Target, the phospholipid transport system transporter-binding protein from Gammaproteobacteria: MMTGRFKVDDGSCRVEGELTFETVTDVLKQSDSVFKTGSGALVIDLSGVTRSDSAGVTLLMEWLRRARQADLELHFQQIPEQMRAIARTSGMEPLLQ

Starting design, an 88-residue minibinder: MYIKYMKNFRKIVVKNAPDQSKPFQELKQFFLSVVSKSKSDDKESLKDALLKIKRELKKFEKKNKKLAKNPDYIIFVLVVDVALDFLS

Predicted complex (target, then binder):
Amino acid sequence: MMTGRFKVDDGSCRVEGELTFETVTDVLKQSDSVFKTGSGALVIDLSGVTRSDSAGVTLLMEWLRRARQADLELHFQQIPEQMRAIARTSGMEPLLQ
Amino acid sequence: MYIKYMKNFRKIVVKNAPDQSKPFQELKQFFLSVVSKSKSDDKESLKDALLKIKRELKKFEKKNKKLAKNPDYIIFVLVVDVALDFLS
Repeated sequence: MMTGRFKVDDGSCRVEGELTFETVTDVLKQSDSVFKTGSGALVIDLSGVTRSDSAGVTLLMEWLRRARQADLELHFQQIPEQMRAIARTSGMEPLLQ
Repeated sequence: MYIKYMKNFRKIVVKNAPDQSKPFQELKQFFLSVVSKSKSDDKESLKDALLKIKRELKKFEKKNKKLAKNPDYIIFVLVVDVALDFLS
């Protein structure tokens, strides 16, 4: 079974499981409230991501877009090398911290 | 360079499920056509086309609220929104 989870833990967030074409819509839905109710800085830890693809990297870009609209400072931590490689090939790596 | 971004977005849209309403499928095909024909110096033409797609998607959603929960629609809107952001 392919799953992805977005977990909120007192001012920080983490992603566990897969960030792929099959999971990004569920993960995005799980993350909705963080961008509607948050303020200041938002940290999303990606160390729990076990597999990703182009859709997963594009979800990171959507989170950056939503953060900008909500006046949140979004930082990603522990971006897996697989996702960095995809971002690099797509020209998106400079957008990731 | 936005061309690499668009190549990534094209892969996502191609992979989306085909079982959708004909007007929605036509918008996806229009997106693919515009992206495949775009050149590095034609950024404004691409942006204008994507804005048109976004407006049409909003019309579809107003006519059918269940569409907003459809995963294929959600992925396509996500791709369009991110693509527009990169071109802004």

The site was a largely helical face of the target, with hydrophobic side chains (Phe21, Met61, Met92, Leu95), hydroxyls (Thr25, Ser54, Thr58, Ser90) and a charged edge (Glu62, Arg65, Arg68). The binder's first helix ran from target Gly91 toward Phe21, and its last helix from target Thr25 to the charged edge. None of these binders was made or assayed, so every structure and outcome here is a prediction.

## Round 1: Positions 11, 75, 85 and 86

The binder's lysine 11 went to phenylalanine, and isoleucine 75, aspartate 85 and phenylalanine 86 each to asparagine. The result was a large predicted loss against the starting design, the first incumbent.

No reliable pose emerged. Ile75 had touched target Thr25, Asp85 had paired with target Arg68, and Phe86 had rested against target Met61, Met92 and Leu95. Removing both hydrophobic bulk and a salt bridge was plausibly costly, though no edit was isolated.

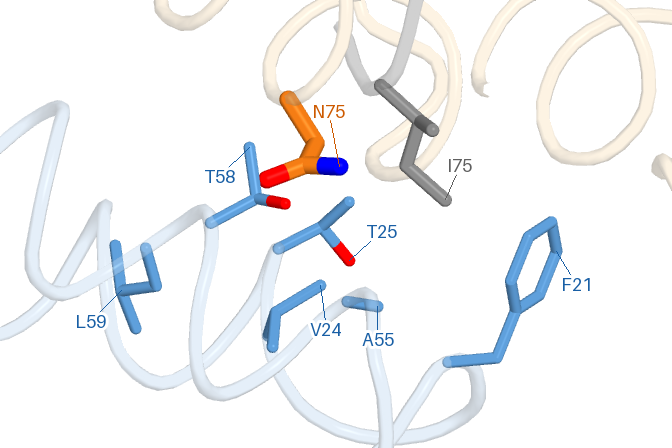
Isoleucine 75 to asparagine, overlaid on the earlier pose near target Val24, Thr25 and Thr58, with the old side chain gray, the new one orange and target residues blue. The close-ups each come from a single predicted structure, whose polar contacts are dashed; the text counts only contacts that most of the models share.

## Round 2: Position 5

Changing tyrosine 5 to asparagine, in the first helix, scored far below the incumbent.

Tyr5 had lain against target Gly91 and Met92, its backbone hydrogen-bonded to that of target Ser90. The variant could not be placed with confidence. Asparagine may have suited this close approach poorly, but that does not establish a need for a ring.

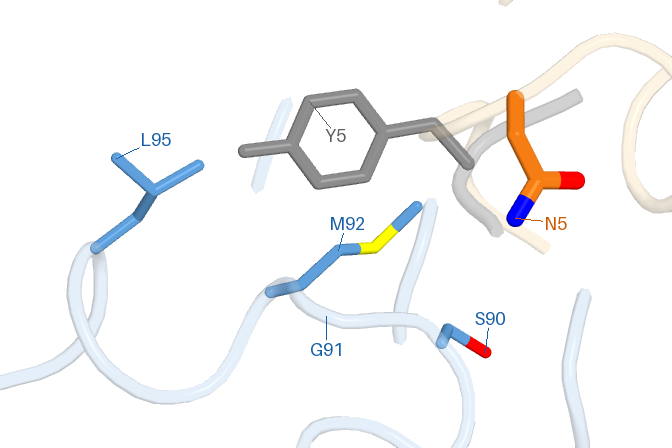
Tyrosine 5 to asparagine, overlaid on the earlier pose beside target Ser90, Gly91 and Met92.

## Round 3: Positions 4, 5, 12 and 81

Lysine 4 to methionine, tyrosine 5 to phenylalanine, isoleucine 12 to tyrosine and aspartate 81 to methionine together came out far behind in the prediction.

The binding geometry was left uncertain. Ile12 had fitted among target Phe21, Ser54, Ala55 and Thr58, where a ring may have been crowded. Methionine 81 removed a like charge near target Glu62, but also the charge that had paired with target Arg65.

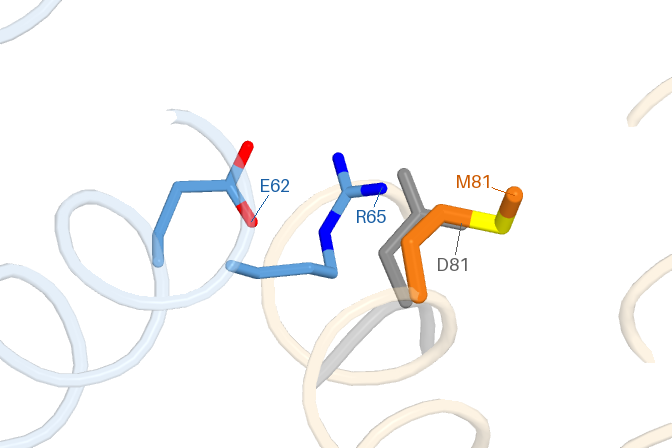
Aspartate 81 to methionine, overlaid on the earlier pose near target Glu62 and Arg65.

## Round 4: Positions 5, 11 and 72

This round took tyrosine 5 to serine, lysine 11 to leucine and aspartate 72 to histidine, and was predicted to bind worse.

The binder shifted. His72 reached target Phe21, but Ser5 only grazed target Ser90 and Met92, and Leu11 found no stable partner. Binder Asn8 lost its hydrogen bonds to target Ser54 and Thr58, apparently without enough compensation.

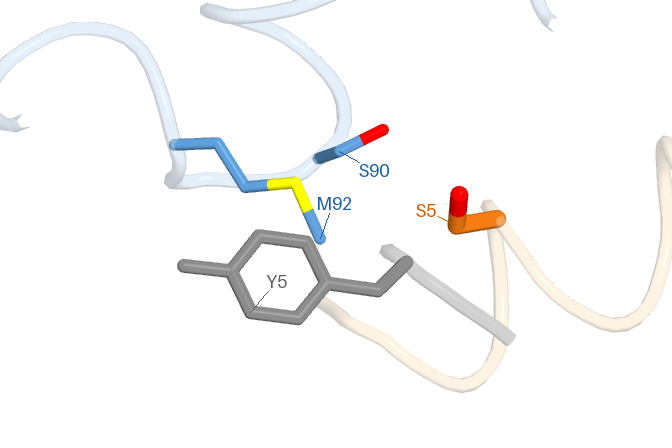
Tyrosine 5 to serine by target Ser90 and Met92, with the old binder overlaid on the new pose.

## Round 5: Position 74

Isoleucine 74 to leucine, in the last helix, brought a large predicted loss.

Ile74 had leaned on target Thr25, and the variant had no dependable pose. The old contact does not explain so strong a response to a change in branching.

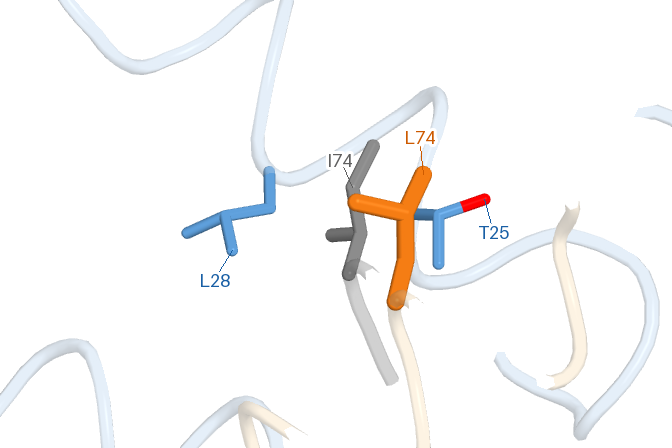
Isoleucine 74 to leucine near target Thr25 and Leu28.

## Round 6: Position 4

With lysine 4 changed to proline, the design scored far below the incumbent.

Lys4 had touched target Ser90 and Gly91; proline kept only Ser90. Binder Tyr5 also left target Gly91, and binder Asn8 stopped bonding to target Ser54 and Thr58. Proline's constrained backbone may have disturbed how the first helix sat.

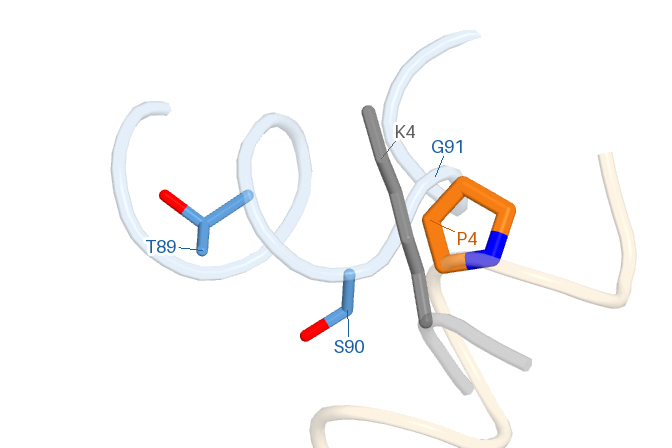
Lysine 4 to proline beside target Thr89, Ser90 and Gly91.

## Round 7: Positions 4, 12, 85 and 86

Lysine 4 to glutamate, isoleucine 12 to phenylalanine, aspartate 85 to valine and phenylalanine 86 to leucine were predicted to bind far worse as a set.

No convincing complex formed. The edits reversed a charge beside target Ser90, enlarged the side chain by target Ser54, removed the acid facing target Arg68 and shrank the one against target Met92. Any could have contributed.

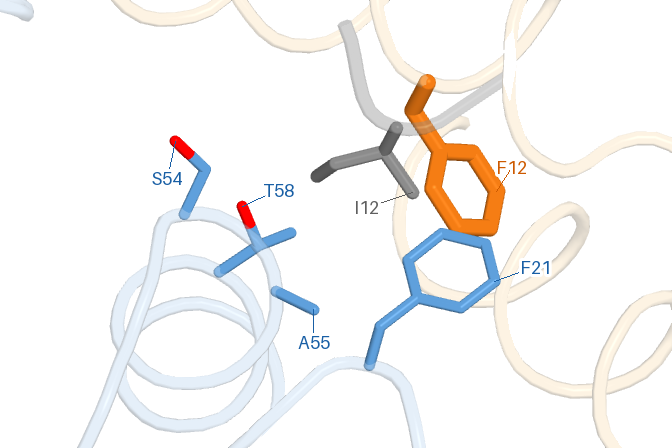
Isoleucine 12 to phenylalanine, overlaid on the earlier pose among target Phe21, Ser54, Ala55 and Thr58.

## Round 8: Positions 12, 74, 85 and 86

Next came isoleucine 12 to leucine, isoleucine 74 to methionine, aspartate 85 to glutamate and phenylalanine 86 to tryptophan. The variant fell far behind in the prediction.

Its placement was unresolved, although every edit preserved chemical class. Altered shape or reach against target Thr58, Thr25, Arg68 or Met61 may have mattered, but the effects could not be separated.

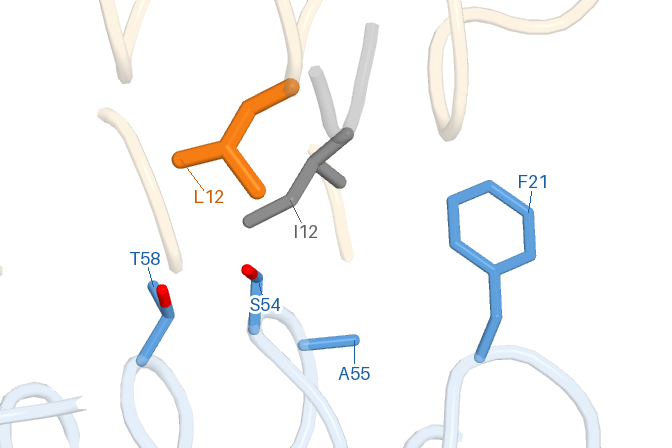
Isoleucine 12 to leucine, overlaid on the earlier pose among target Phe21, Ser54, Ala55 and Thr58.

## Round 9: Positions 8, 11 and 81

Asparagine 8 to glutamine, lysine 11 to proline and aspartate 81 to tyrosine produced a large predicted loss.

There was no trustworthy pose to inspect. Asn8 had hydrogen-bonded to target Ser54, Thr58 and Ser90, an arrangement a longer amide might not match. A mid-helix proline and the removal of the acid facing target Arg65 were also plausible causes.

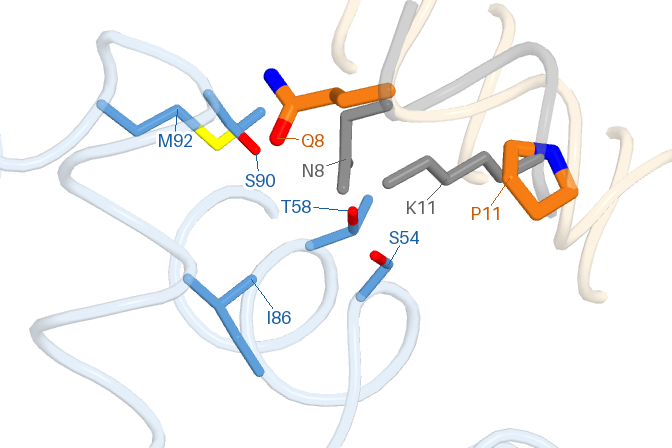
Asparagine 8 to glutamine and lysine 11 to proline, overlaid on the earlier pose near target Ser54, Thr58 and Ser90.

## Round 10: Position 12

Isoleucine 12 to threonine scored about level with the incumbent and was not kept.

Threonine retained the branched shape and the contact with target Ala55, left target Phe21, and hydrogen-bonded to target Ser54 and Thr58. Binder Asn8 meanwhile lost target Ser90. The new polar contacts seemed only to offset what was given up.

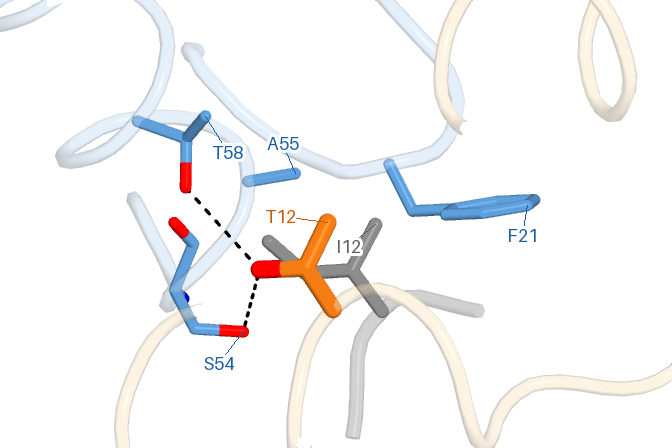
Isoleucine 12 to threonine among target Phe21, Ser54, Ala55 and Thr58.

## Round 11: Position 12

The edit of isoleucine 12 to aspartate was predicted to bind far worse.

Asp12 hydrogen-bonded to target Ser54, but isoleucine's packing vanished, the pose moved, and binder Asn8 lost its bonds to target Ser54 and Thr58. Since threonine was tolerated, charge or shape was a likelier problem than polarity itself.

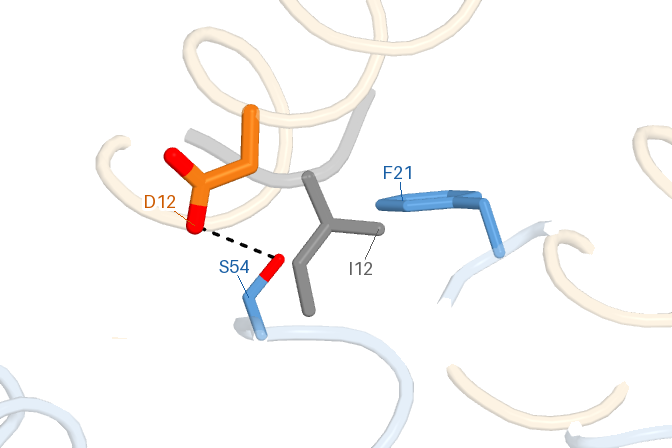
Isoleucine 12 to aspartate near target Phe21 and Ser54, with the old binder overlaid on the new pose.

## Round 12: Positions 5, 16, 38 and 43

Tyrosine 5 to serine, asparagine 16 to aspartate, serine 38 to alanine and lysine 43 to serine gave essentially no predicted change, and the incumbent stayed.

The interface nevertheless rearranged. Ser5 hydrogen-bonded to the backbone of target Ser90 and Gly91. Position 16, previously unengaged, met target Phe21 and bonded to target Ser54, though near the like charge of target Asp53. Binder Asn8 lost its bonds to target Ser54 and Thr58, perhaps cancelling these gains. Positions 38 and 43 made no steady target contact.

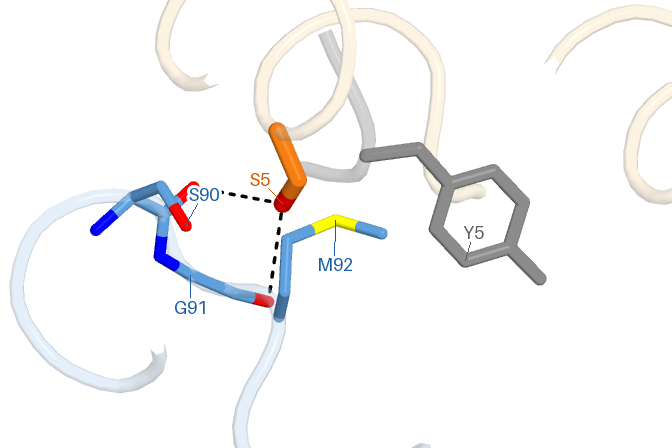
Tyrosine 5 to serine beside target Ser90, Gly91 and Met92, with the old binder overlaid on the new pose.

## Round 13: Positions 5, 75, 81 and 85

The combination of tyrosine 5 to phenylalanine, isoleucine 75 to valine, aspartate 81 to glutamate and aspartate 85 to asparagine scored far below the incumbent.

It yielded no credible pose. Neutralizing the partner of target Arg68 was one suspect, alongside a longer acid near target Glu62 and smaller side chains by target Thr25 and Met92.

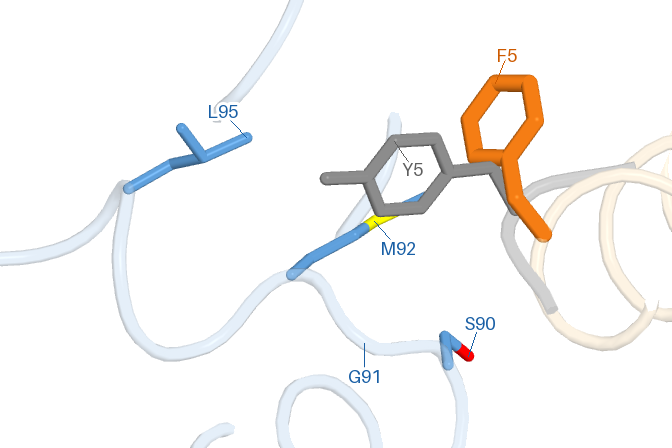
Tyrosine 5 to phenylalanine, overlaid on the earlier pose beside target Ser90, Gly91 and Met92.

## Round 14: Positions 5, 16 and 74

Tyrosine 5 to serine, asparagine 16 to aspartate and isoleucine 74 to leucine came out ahead in the prediction, and all were carried into a new incumbent.

The pose shifted, with contacts much like those of round 12. Ser5 bonded to the backbone of target Ser90 and Gly91, Asp16 engaged target Phe21 and Ser54, and Leu74 stayed against target Thr25. Binder Tyr2, Met6 and Phe9 gained target Leu95, Met92 and Val57 respectively, while binder Asn8 gave up target Ser54 and Thr58. Leu74 alone had been a large predicted loss, so its effect appeared to depend on the accompanying edits.

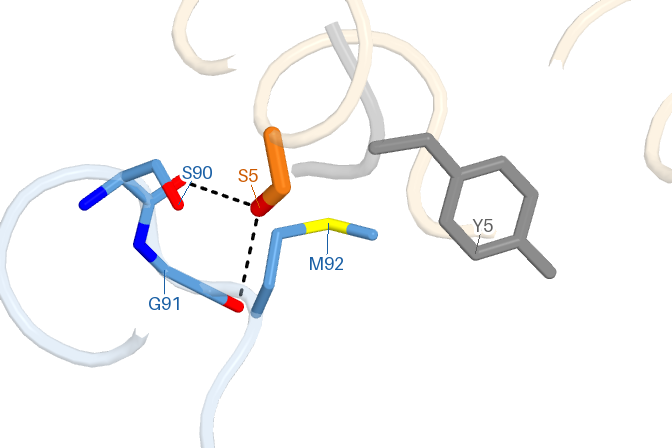
Tyrosine 5 to serine by target Ser90, Gly91 and Met92, with the old binder overlaid on the new pose.

## Round 15: Position 78

Leucine 78 to isoleucine was a predicted gain and was kept.

The side chain traded target Leu28 for Thr58 while staying against target Glu62. Binder Ile75 also gained target Thr25 and Thr58, and binder Asp72 reached target Phe21. Branching closer to the backbone probably let the last helix seat more snugly.

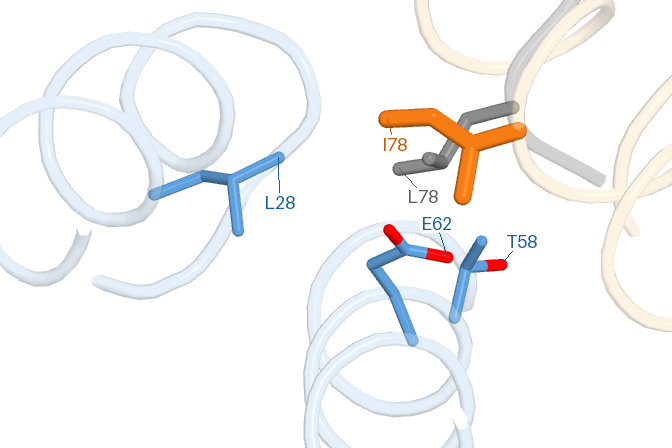
Leucine 78 to isoleucine among target Leu28, Thr58 and Glu62.

## Round 16: Position 17

Alanine 17 to aspartate, in the loop after the first helix, left the design far behind in the prediction.

Alanine had touched target Phe21; aspartate held no steady contact. The binder moved, its Tyr2 leaving target Pro94 and Leu95. A charge likely suited this spot by the ring poorly, particularly next to binder Asp16.

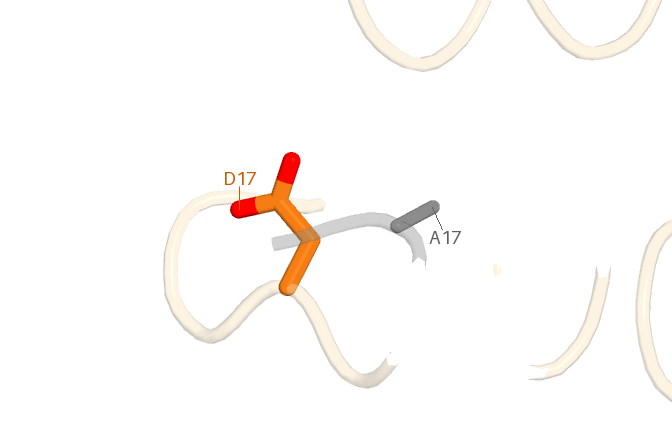
Alanine 17 to aspartate, with the old binder overlaid on the new pose and no target residue near enough to draw.

## Round 17: Positions 70, 72, 79 and 82

Asparagine 70 to serine, aspartate 72 to histidine, valine 79 to leucine and valine 82 to threonine scored above the incumbent and replaced it.

His72 kept target Phe21 and added a hydrogen bond to target Glu22, plausibly a better neighbor for histidine than for an acid. Leu79 remained on target Thr58. Thr82 kept target Met61 and Glu62 and added Arg65, bringing a hydroxyl to the charged edge. Ser70 stayed off the interface. Credit belonged to the group, especially as His72 had also appeared in round 4's predicted loss.

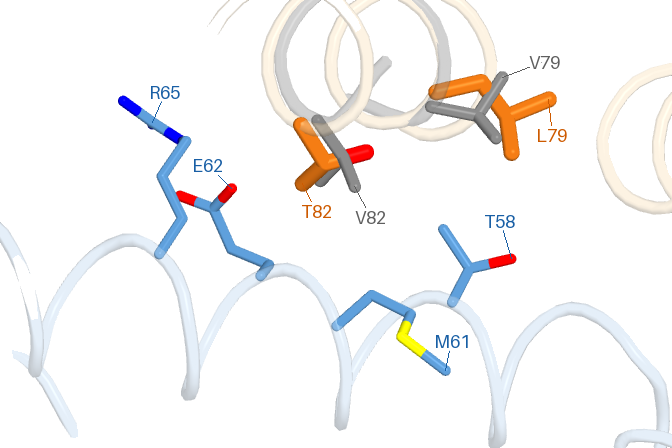
Valine 82 to threonine and valine 79 to leucine against target Thr58, Met61, Glu62 and Arg65.

## Round 18: Position 8

Asparagine 8 to lysine made no real difference to predicted binding and was not adopted.

By now Asn8 only brushed target Ser90. Lysine lay against that residue and hydrogen-bonded to the backbone of target Thr89, but fixing a flexible side chain in place may have cost what the bond supplied.

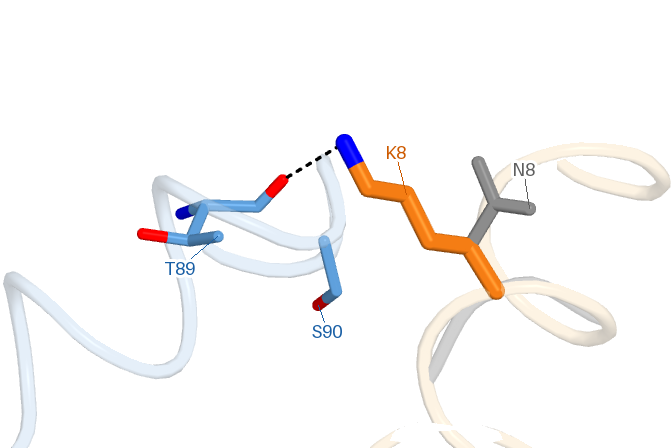
Asparagine 8 to lysine near target Thr89 and Ser90.

## Round 19: Positions 2, 17, 74 and 86

Tyrosine 2 to glutamine, alanine 17 to arginine, leucine 74 to proline and phenylalanine 86 to tryptophan added up to a large predicted loss.

The variant had no well-defined pose. Tyr2 had covered target Pro94 and Leu95, Ala17 had met target Phe21, and Leu74 had touched target Thr25, so several hydrophobic contacts and a helix were at risk together. Phe86 had only skimmed target Met61, Leu64 and Arg68.

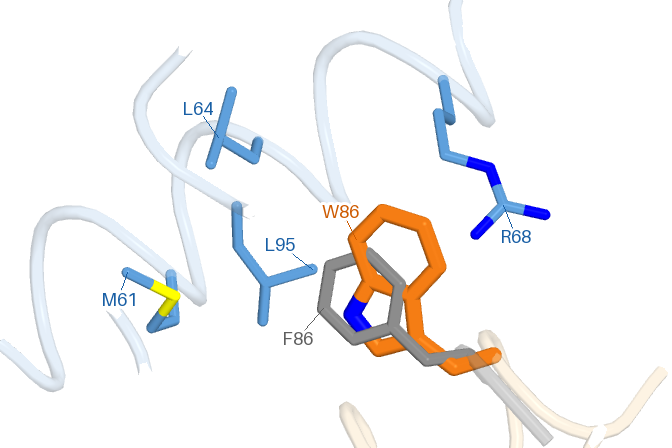
Phenylalanine 86 to tryptophan near target Met61, Leu64 and Arg68.

## The final design and the target's preferences

The best design came from round 17 and included the edits of rounds 14 and 15. It had a confidently modelled interface and was predicted to bind far better than the start.

Final sequence: MYIKSMKNFRKIVVKDAPDQSKPFQELKQFFLSVVSKSKSDDKESLKDALLKIKRELKKFEKKNKKLAKSPHYLIFVILVDTALDFLS

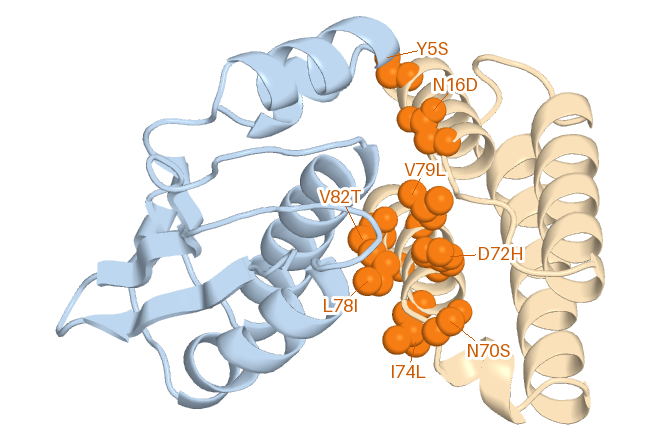
The final complex, with the target pale blue, the binder pale orange and side chains that differ from the start as orange spheres.

Along the binder's first helix, the predictions favored hydrophobic cover: Tyr2 on target Pro94 and Leu95, Met6 on target Met92, and Phe9 across target Val57, Thr58 and Met92. They also favored a small hydroxyl at position 5 for the backbone of target Ser90 and Gly91, paired with Asp16 bonding to target Ser54, although that pair came out ahead only alongside Leu74. Target Phe21 was surrounded by binder Val13, Asp16, Ala17, Pro18, His72 and Ile75.

Along the last helix, they favored aliphatic side chains at positions 74, 75, 78 and 79 against target Val24, Thr25, Ala55 and Thr58, with isoleucine 78 the one gain isolated by a single edit. Polar residues flanked these: His72 bonded to target Glu22, Thr82 met the charged edge, and Asp85 paired with target Arg68.

The predictions argued against proline at binder position 4, aspartate at 17 and, in the starting pose, asparagine at 5, aspartate at 12 or leucine alone at 74. Replacing Asp85 or Phe86 and placing proline mid-helix also scored poorly, but only in combinations. Added hydrogen bonds were not enough in themselves; the favored designs combined them with hydrophobic packing along both helices.